Mutational analysis of a nanobody directed at Paenibacillus Imm1

The nanobody covered a surface of the Paenibacillus immunity protein Imm1 formed mainly by β-strands, where aromatic and aliphatic side chains lay among polar and acidic ones.

Target sequence: MIKSISIDAWNGATFKEEIVVNPTWTDTLSILRKLDGDKFTLVFFEVSDTDSALVGGGPEYFIVSITIDDSIYTLMNDKQGNSEIPLVAGGQLGNYCDNICIELIPMLEVIRYFYETGKLLELHKWKQE

Starting nanobody sequence: EVQLLESGGGLVQPGGSLRLSCAASGFRLRLYAMSWVRQAPGKGPEWVSGIIPIGGVTYYAASVKGRFTISRDNSKNTLYLQMNSLRAEDTAVYYCARVNGPEFDPEDDPRGQGTLVTVSS

Backbone model:
Amino acid sequence: MIKSISIDAWNGATFKEEIVVNPTWTDTLSILRKLDGDKFTLVFFEVSDTDSALVGGGPEYFIVSITIDDSIYTLMNDKQGNSEIPLVAGGQLGNYCDNICIELIPMLEVIRYFYETGKLLELHKWKQE
Amino acid sequence: EVQLLESGGGLVQPGGSLRLSCAASGFRLRLYAMSWVRQAPGKGPEWVSGIIPIGGVTYYAASVKGRFTISRDNSKNTLYLQMNSLRAEDTAVYYCARVNGPEFDPEDDPRGQGTLVTVSS
């Protein structure tokens, strides 16, 4: 069960967290769709002290990281990892290997599964960090 | 109240190693880009390394790349800097900083009180 979801809302060099407690899936979808790589760059899902998720970036590509029992898993696509994509997450520009830069639909699929079950959607590839 | 507390500094011989820690409180370290900044006596602050909250992305100044490793432990809300192959020019007070804007800013990013690293034979 997701206890809360938060998103950063940047204004220059500072941000405010916008928090929804006990979010519905409709709430979650609305928040994830705000990610634009500019004002809104990072969504945090709190489940417990050991379980959480982060989605960063937008508007086209996202980094998806899910933590279960303190183990961090990053969602992978099928690309070779031979190039990098610039994305803004947590208000910071970073260069990310293209094999972890996830498009909208796969991101929503794995996050919905996590929202419903608390687990990784194992049909996808995950890199344990 | 946002607090950053650096530790782990000391006197070490050239070629030696140290591991610095930065305990953060008043905010979730996982949600912020973080950096290490150093300041040698009589010099301005120098950015050393940074870490972005997602994707395992880290950055290093050219002078330390290959020798220093930034990491963090989100469960302990703690940032680390592993420093290997230390040189006399690494002597400085090292600060942990919370990145406050779109880029690392060694002058203006909020930082702790620092921990002194002295590399001397």
């Amino acid at each position: 069960m997701i206890k809360s979801i938060s998103i950063d809302a940047w204004n220059g060099a500072t941000f405010k967290e916008e928090i929804v407690v006990n979010p519905t899936w409709t709430d979650t979808l609305s928040i994830l769709r705000k990610l634009d790589g500019d004002k809104f760059t990072l969504v945090f899902f709190e489940v417990s002290d050991t379980d959480s998720a982060l989605v960063g970036g937008g508007p086209e590509y996202f980094i998806v990281s899910i933590t279960i029992d303190d183990s961090i898993y990053t969602l992978m696509n099928d690309k070779q990892g031979n190039s990098e994509i610039p994305l803004v997450a947590g208000g910071q520009l970073g260069n990310y290997c293209d094999n972890i830069c996830i498009e909208l639909i796969p991101m929503l699929e794995v996050i919905r599964y996590f929202y419903e079950t608390g687990k990784l959607l194992e049909l996808h590839k995950w890199k344990q960090e | 109240e946002v607090q950053l507390l650096e530790s782990g500094g000391g006197l070490v011989q050239p070629g030696g190693s140290l591991r610095l820690s930065c305990a953060a409180s008043g905010f979730r370290l996982r949600l912020y880009a973080m950096s290490w900044v150093r300041q040698a006596p009589g010099k301005g602050p120098e950015w050393v390394s940074g870490i972005i909250p997602i994707g395992g992305v880290t950055y290093y100044a050219a002078s330390v790349k290959g020798r220093f490793t930034i990491s963090r432990d989100n469960s302990k809300n703690t940032l680390y800097l592993q420093m290997n192959s230390l040189r006399a020019e690494d002597t400085a007070v090292y600060y942990c900083a919370r990145v406050n804007g779109p880029e690392f800013d060694p002058e203006d990013d909020p930082r702790g009180q620092g921990t002194l690293v002295t590399v001397s034979s």

All structures and effects on binding described here were inferred by computation, and none was observed experimentally. Residues were numbered sequentially along each chain, without an antibody numbering scheme. Each design was made by mutating the best design so far.

(1) The combination p.Tyr32Phe + p.Gly55Ala + p.Val57Leu was predicted to bind better than the starting nanobody. In CDR1, Phe32 kept the contact with target Phe15 and added Trp10. In CDR2, Leu57 lay against target Tyr96 as valine had, now joined by Ala55 and Ile54. The added nonpolar contact may have outweighed two losses: binder Ile54 left target Leu42, and binder Gly101 lost its backbone hydrogen bond to target Gln92. All three mutations were carried forward.

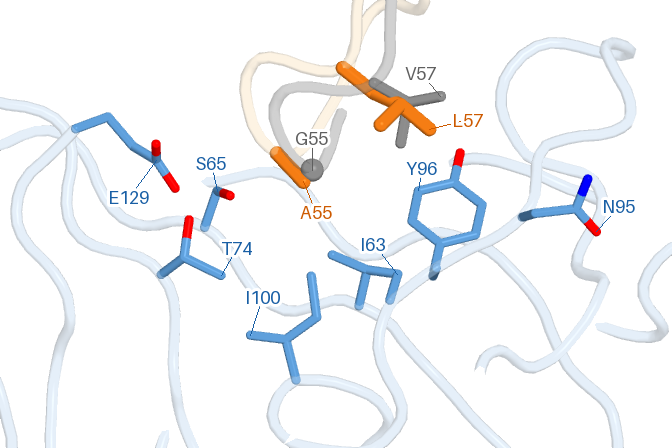
Mutations p.Gly55Ala + p.Val57Leu near target Ile63 and Tyr96, with old side chains in gray, new ones in orange and target residues in blue. Dashes in these pictures mark polar contacts in a single prediction; the description keeps to bonds found in a majority of the models.

(2) Mutation p.Pro53Trp was computed to be highly unfavorable. The CDR2 proline had rested on target Leu42, and the mutant could not be placed reliably. Tryptophan may have been too bulky, or the loop may have needed proline's rigidity.

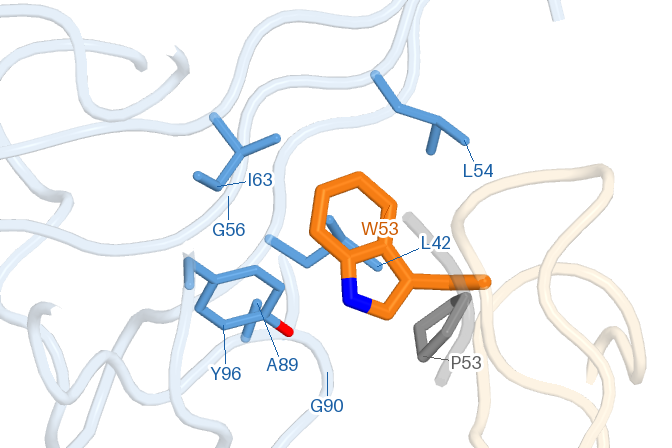
Mutation p.Pro53Trp beside target Leu42, Leu54 and Ala89.

(3) With p.Leu31Met + p.Ala55His, the modelled interaction became much weaker. Binder Leu31 had contacted target Leu42 and Phe44, and binder Ala55 target Tyr96. No dependable binding arrangement emerged, so the effects of the more flexible methionine and the larger histidine could not be traced.

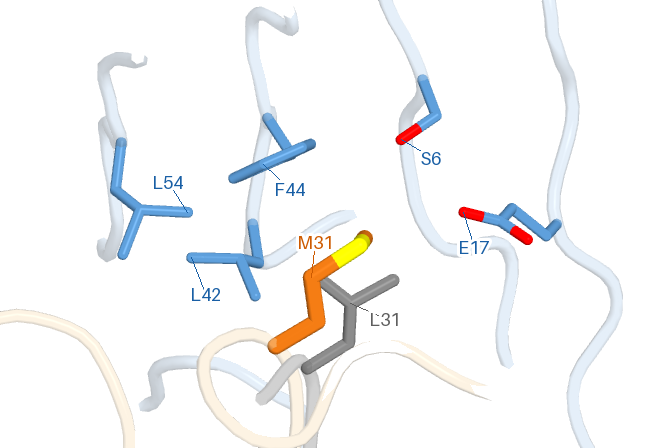
Mutation p.Leu31Met near target Leu42 and Phe44.

(4) The CDR3 pair p.Asn100Ser + p.Pro102Ala was predicted to destabilize the complex. Asn100 had reached target Trp10 and Ala13, whereas the shorter serine reached only Trp10. Ala102 preserved a backbone hydrogen bond to target Gln92, but binder Ile52 and Ala55 lost their contacts with target Gln92 and Tyr96, respectively, suggesting a shift that extended to CDR2.

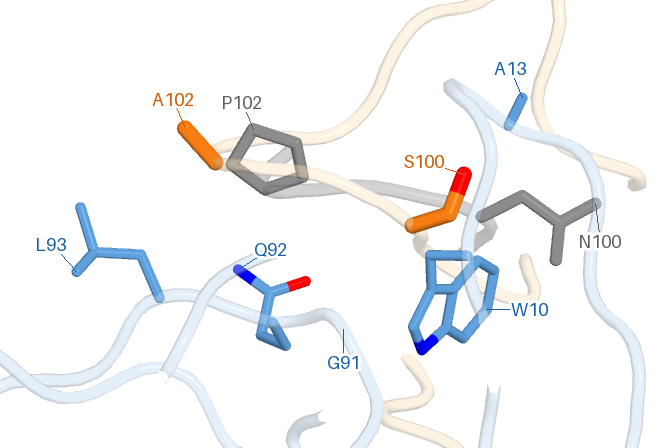
Mutations p.Asn100Ser + p.Pro102Ala with target Trp10, Ala13 and Gln92.

(5) The design carrying p.Arg30Lys + p.Leu57Val + p.Arg98Gln was predicted to bind far worse. Binder Arg30 had lain against target Phe44 and binder Leu57 against target Tyr96, while binder Arg98 only grazed target Phe15. The mutant's position was too uncertain for contacts to explain the result.

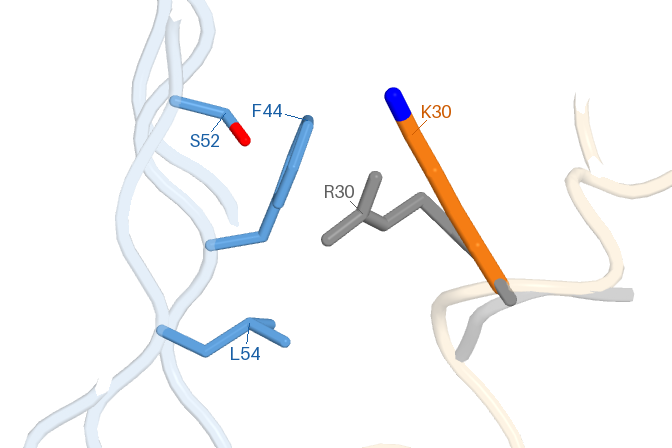
Mutation p.Arg30Lys beside target Phe44, Ser52 and Leu54.

(6) Together, p.Arg30Val + p.Ala33Gly were predicted to stabilize the complex greatly. Binder Val30 kept the contact with target Phe44, plausibly suiting the ring better than a long, charged chain. Binder Gly33 largely gave up alanine's contact with target Gln92; in CDR3, Val99 settled against that glutamine and Pro102 lost its backbone hydrogen bond to it. Neither mutation was tested alone, and both were retained.

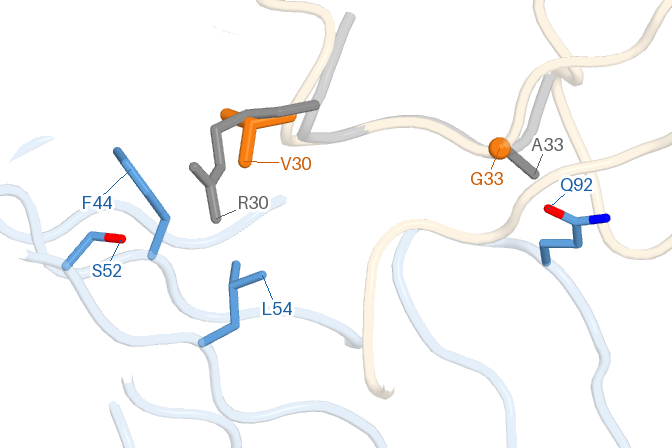
Mutations p.Arg30Val + p.Ala33Gly with target Phe44, Leu54 and Gln92.

(7) The modelled interaction weakened sharply with p.Arg28Ile. In CDR1, Arg28 had formed salt bridges with target Glu17 and Glu46, hydrogen-bonded to Ser6 and leaned on Phe44. Isoleucine could supply none of those polar interactions, which probably explained why no credible complex was obtained.

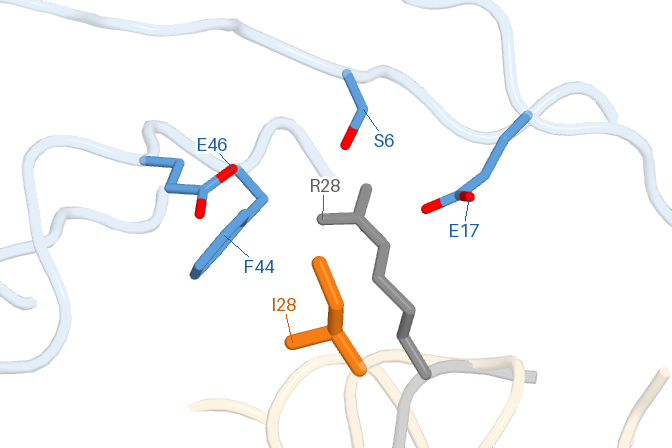
Mutation p.Arg28Ile among target Ser6, Glu17, Phe44 and Glu46.

(8) The pair p.Ile54Ala + p.Leu57Lys was computed to be strongly unfavorable. Binder Ile54 had occupied a largely hydrophobic patch of target Leu54, Val55, Ile63, Ser65 and Tyr96, of which alanine reached only Ile63. Binder Lys57 exchanged contact with target Tyr96 for a salt bridge to Glu84, apparently too little to repay the lost packing.

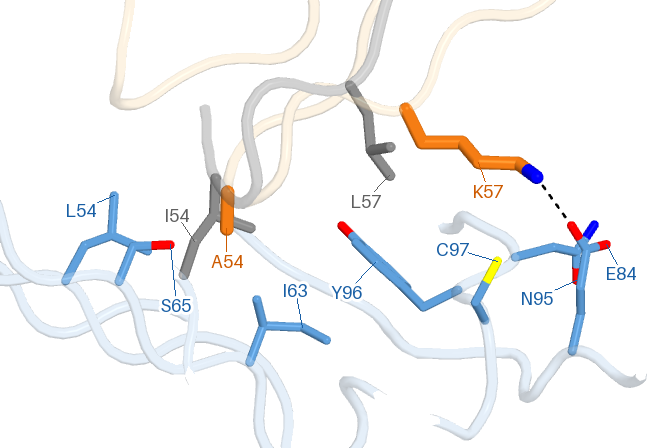
Mutations p.Ile54Ala + p.Leu57Lys with target Ile63, Glu84 and Tyr96.

(9) Combining p.Leu31Phe + p.Ile54Glu + p.Asn100Gly gave a design predicted to bind much worse. Binder Phe31 left target Phe44 for a broader area including Phe15, Glu17 and Leu42, and binder Gly100 lost asparagine's contact with target Ala13. Binder Glu54 hydrogen-bonded to target Ser65 but brought a charge against Ile63 and Tyr96, probably at a cost in desolvation. A backbone hydrogen bond between binder Pro102 and target Leu93 also disappeared.

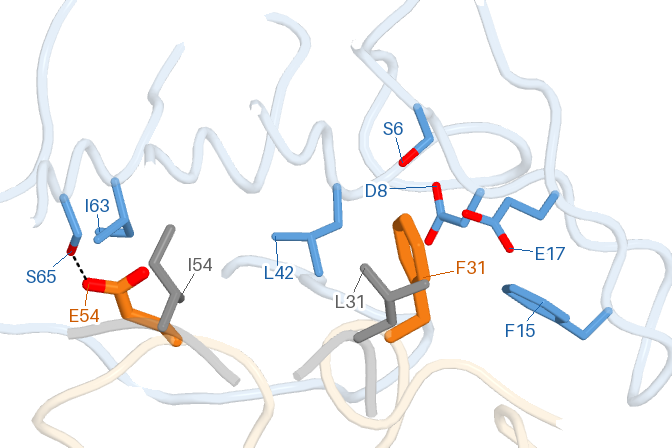
Mutations p.Leu31Phe + p.Ile54Glu near target Phe15, Leu42, Ile63 and Ser65.

(10) Mutations p.Arg28Lys + p.Phe32Tyr + p.Ile54Leu were predicted to destabilize the complex severely. Binder Lys28 held no persistent contact, suggesting that charge alone could not replace arginine's branched, hydrogen-bonding tip. Binder Tyr32 lost target Trp10, and the new leucine traded target Val55, Ser65 and Tyr96 for Leu42, Gly56 and Ala89. CDR3 also lost its hold on target Ala13 and Leu93.

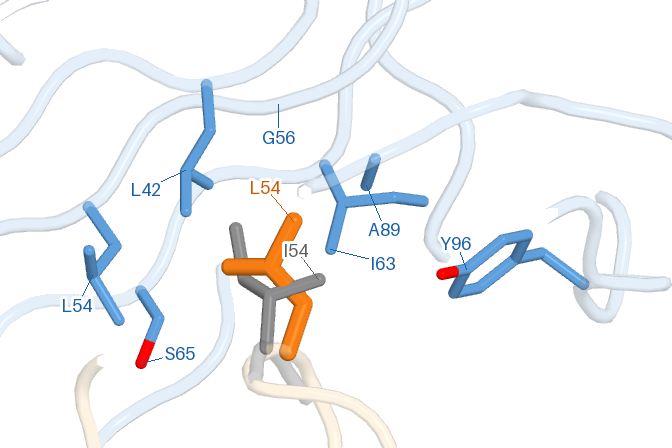
Mutation p.Ile54Leu among target Leu42, Leu54, Ile63 and Tyr96.

(11) With p.Ile54Met + p.Pro102Phe, the modelled interaction was far weaker. Binder Met54 gained target Leu42 and Gly56 but lost Val55 and Ser65. Binder Phe102 kept the backbone hydrogen bond to target Leu93, added another to Gly91 and lay against Val88 and Leu93. These additions may have been outweighed by the loss of isoleucine's shape or proline's rigidity.

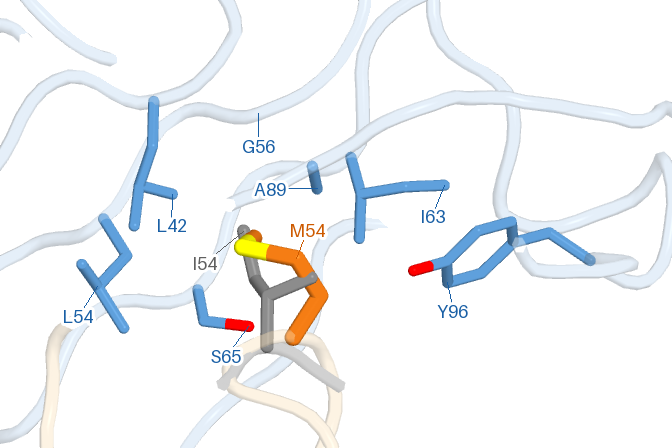
Mutation p.Ile54Met beside target Leu42, Gly56, Ile63 and Tyr96.

(12) The design with p.Ile51Leu + p.Ala55Ser was predicted to bind worse. Either residue at binder position 51 only brushed target Gln92. Binder Ser55 lost alanine's contact with target Tyr96 and made only marginal ones nearby, so a methyl group may have suited this site better than a polar side chain.

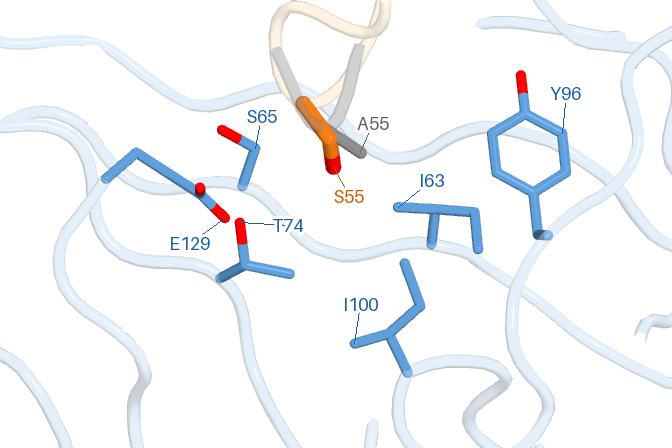
Mutation p.Ala55Ser near target Ile63, Ser65, Thr74 and Tyr96.

(13) The set p.Ile54Leu + p.Tyr59Arg + p.Gly101Val was computed to be very unfavorable. The leucine again shifted from target Val55, Ser65 and Tyr96 toward Leu42, Gly56 and Ala89. Binder position 59 remained peripheral, and binder Val101 gained contact with target Ala13. The repeated shift suggested, without proving, that the branch point of binder residue 54 mattered.

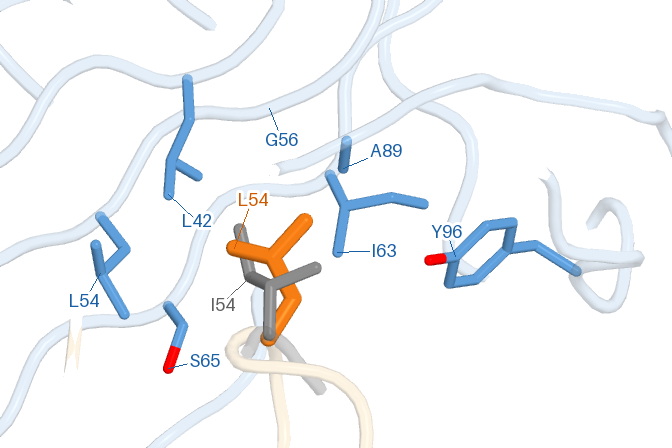
Mutation p.Ile54Leu with target Leu42, Ser65, Ala89 and Tyr96.

(14) Mutation p.Ile52Leu made the modelled interaction stronger. In CDR2, Leu52 kept the contact with target Gln92 and also reached Tyr96, while binder Val30 gained target Leu54. Branching farther from the backbone probably let leucine meet the aromatic ring. This became the best design so far.

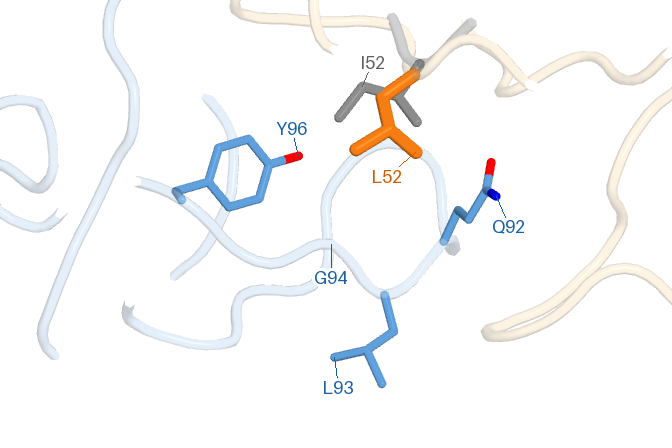
Mutation p.Ile52Leu beside target Gln92 and Tyr96.

(15) With p.Arg28Tyr, the nanobody was predicted to bind far worse. Tyrosine stayed against target Phe44 and hydrogen-bonded to Glu46, but arginine's salt bridge to Glu17 and hydrogen bond to Ser6 were gone. Nonpolar contacts also rearranged, with binder Val30 leaving target Phe44 and binder Ile54 leaving target Val55. A neutral ring appeared to be a poor substitute beside the acidic side chains.

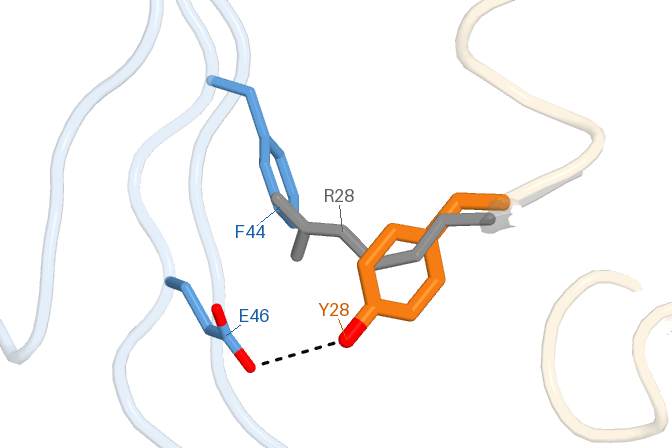
Mutation p.Arg28Tyr near target Phe44 and Glu46, with the old binder superimposed on the new pose.

The best design overall was design 14, carrying p.Arg30Val + p.Tyr32Phe + p.Ala33Gly + p.Ile52Leu + p.Gly55Ala + p.Val57Leu. It was predicted to bind far better than the starting nanobody, and its interface was modelled with confidence.

Final sequence: EVQLLESGGGLVQPGGSLRLSCAASGFRLVLFGMSWVRQAPGKGPEWVSGILPIAGLTYYAASVKGRFTISRDNSKNTLYLQMNSLRAEDTAVYYCARVNGPEFDPEDDPRGQGTLVTVSS

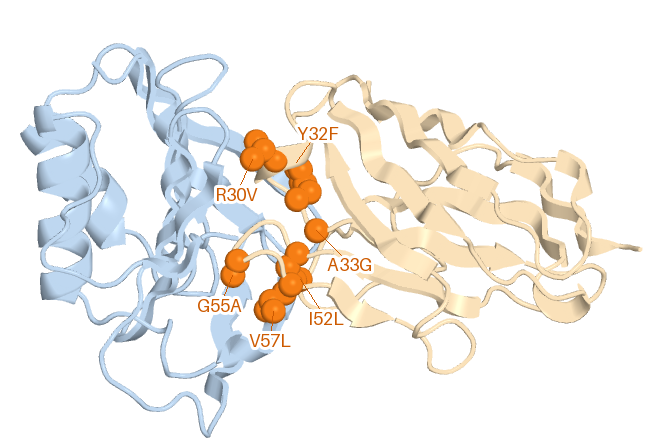
The whole final complex, with the target in pale blue, the binder in pale orange and side chains that differ from the start as orange spheres.

The predictions favored a mostly nonpolar interface with arginine at binder position 28, linking target Ser6, Glu17 and Phe44. Elsewhere in CDR1, they favored aliphatic Val30 and Leu31 against target Phe44, and Phe32, followed by Gly33, against target Trp10 and Phe15. In CDR2, they favored Pro53 on target Leu42, β-branched Ile54 in the hydrophobic patch, and Leu52, Ala55 and Leu57 around target Tyr96. CDR3 fared best unchanged, with Val99 on target Gln92, Asn100 on target Trp10 and Ala13, and the Pro102 backbone hydrogen-bonded to target Leu93.

The predictions most directly disfavored replacing binder Arg28 or putting tryptophan at position 53. They also disfavored smaller, charged or differently shaped residues at binder position 54 and polar ones at 55 and 57, although these were only tried alongside other mutations.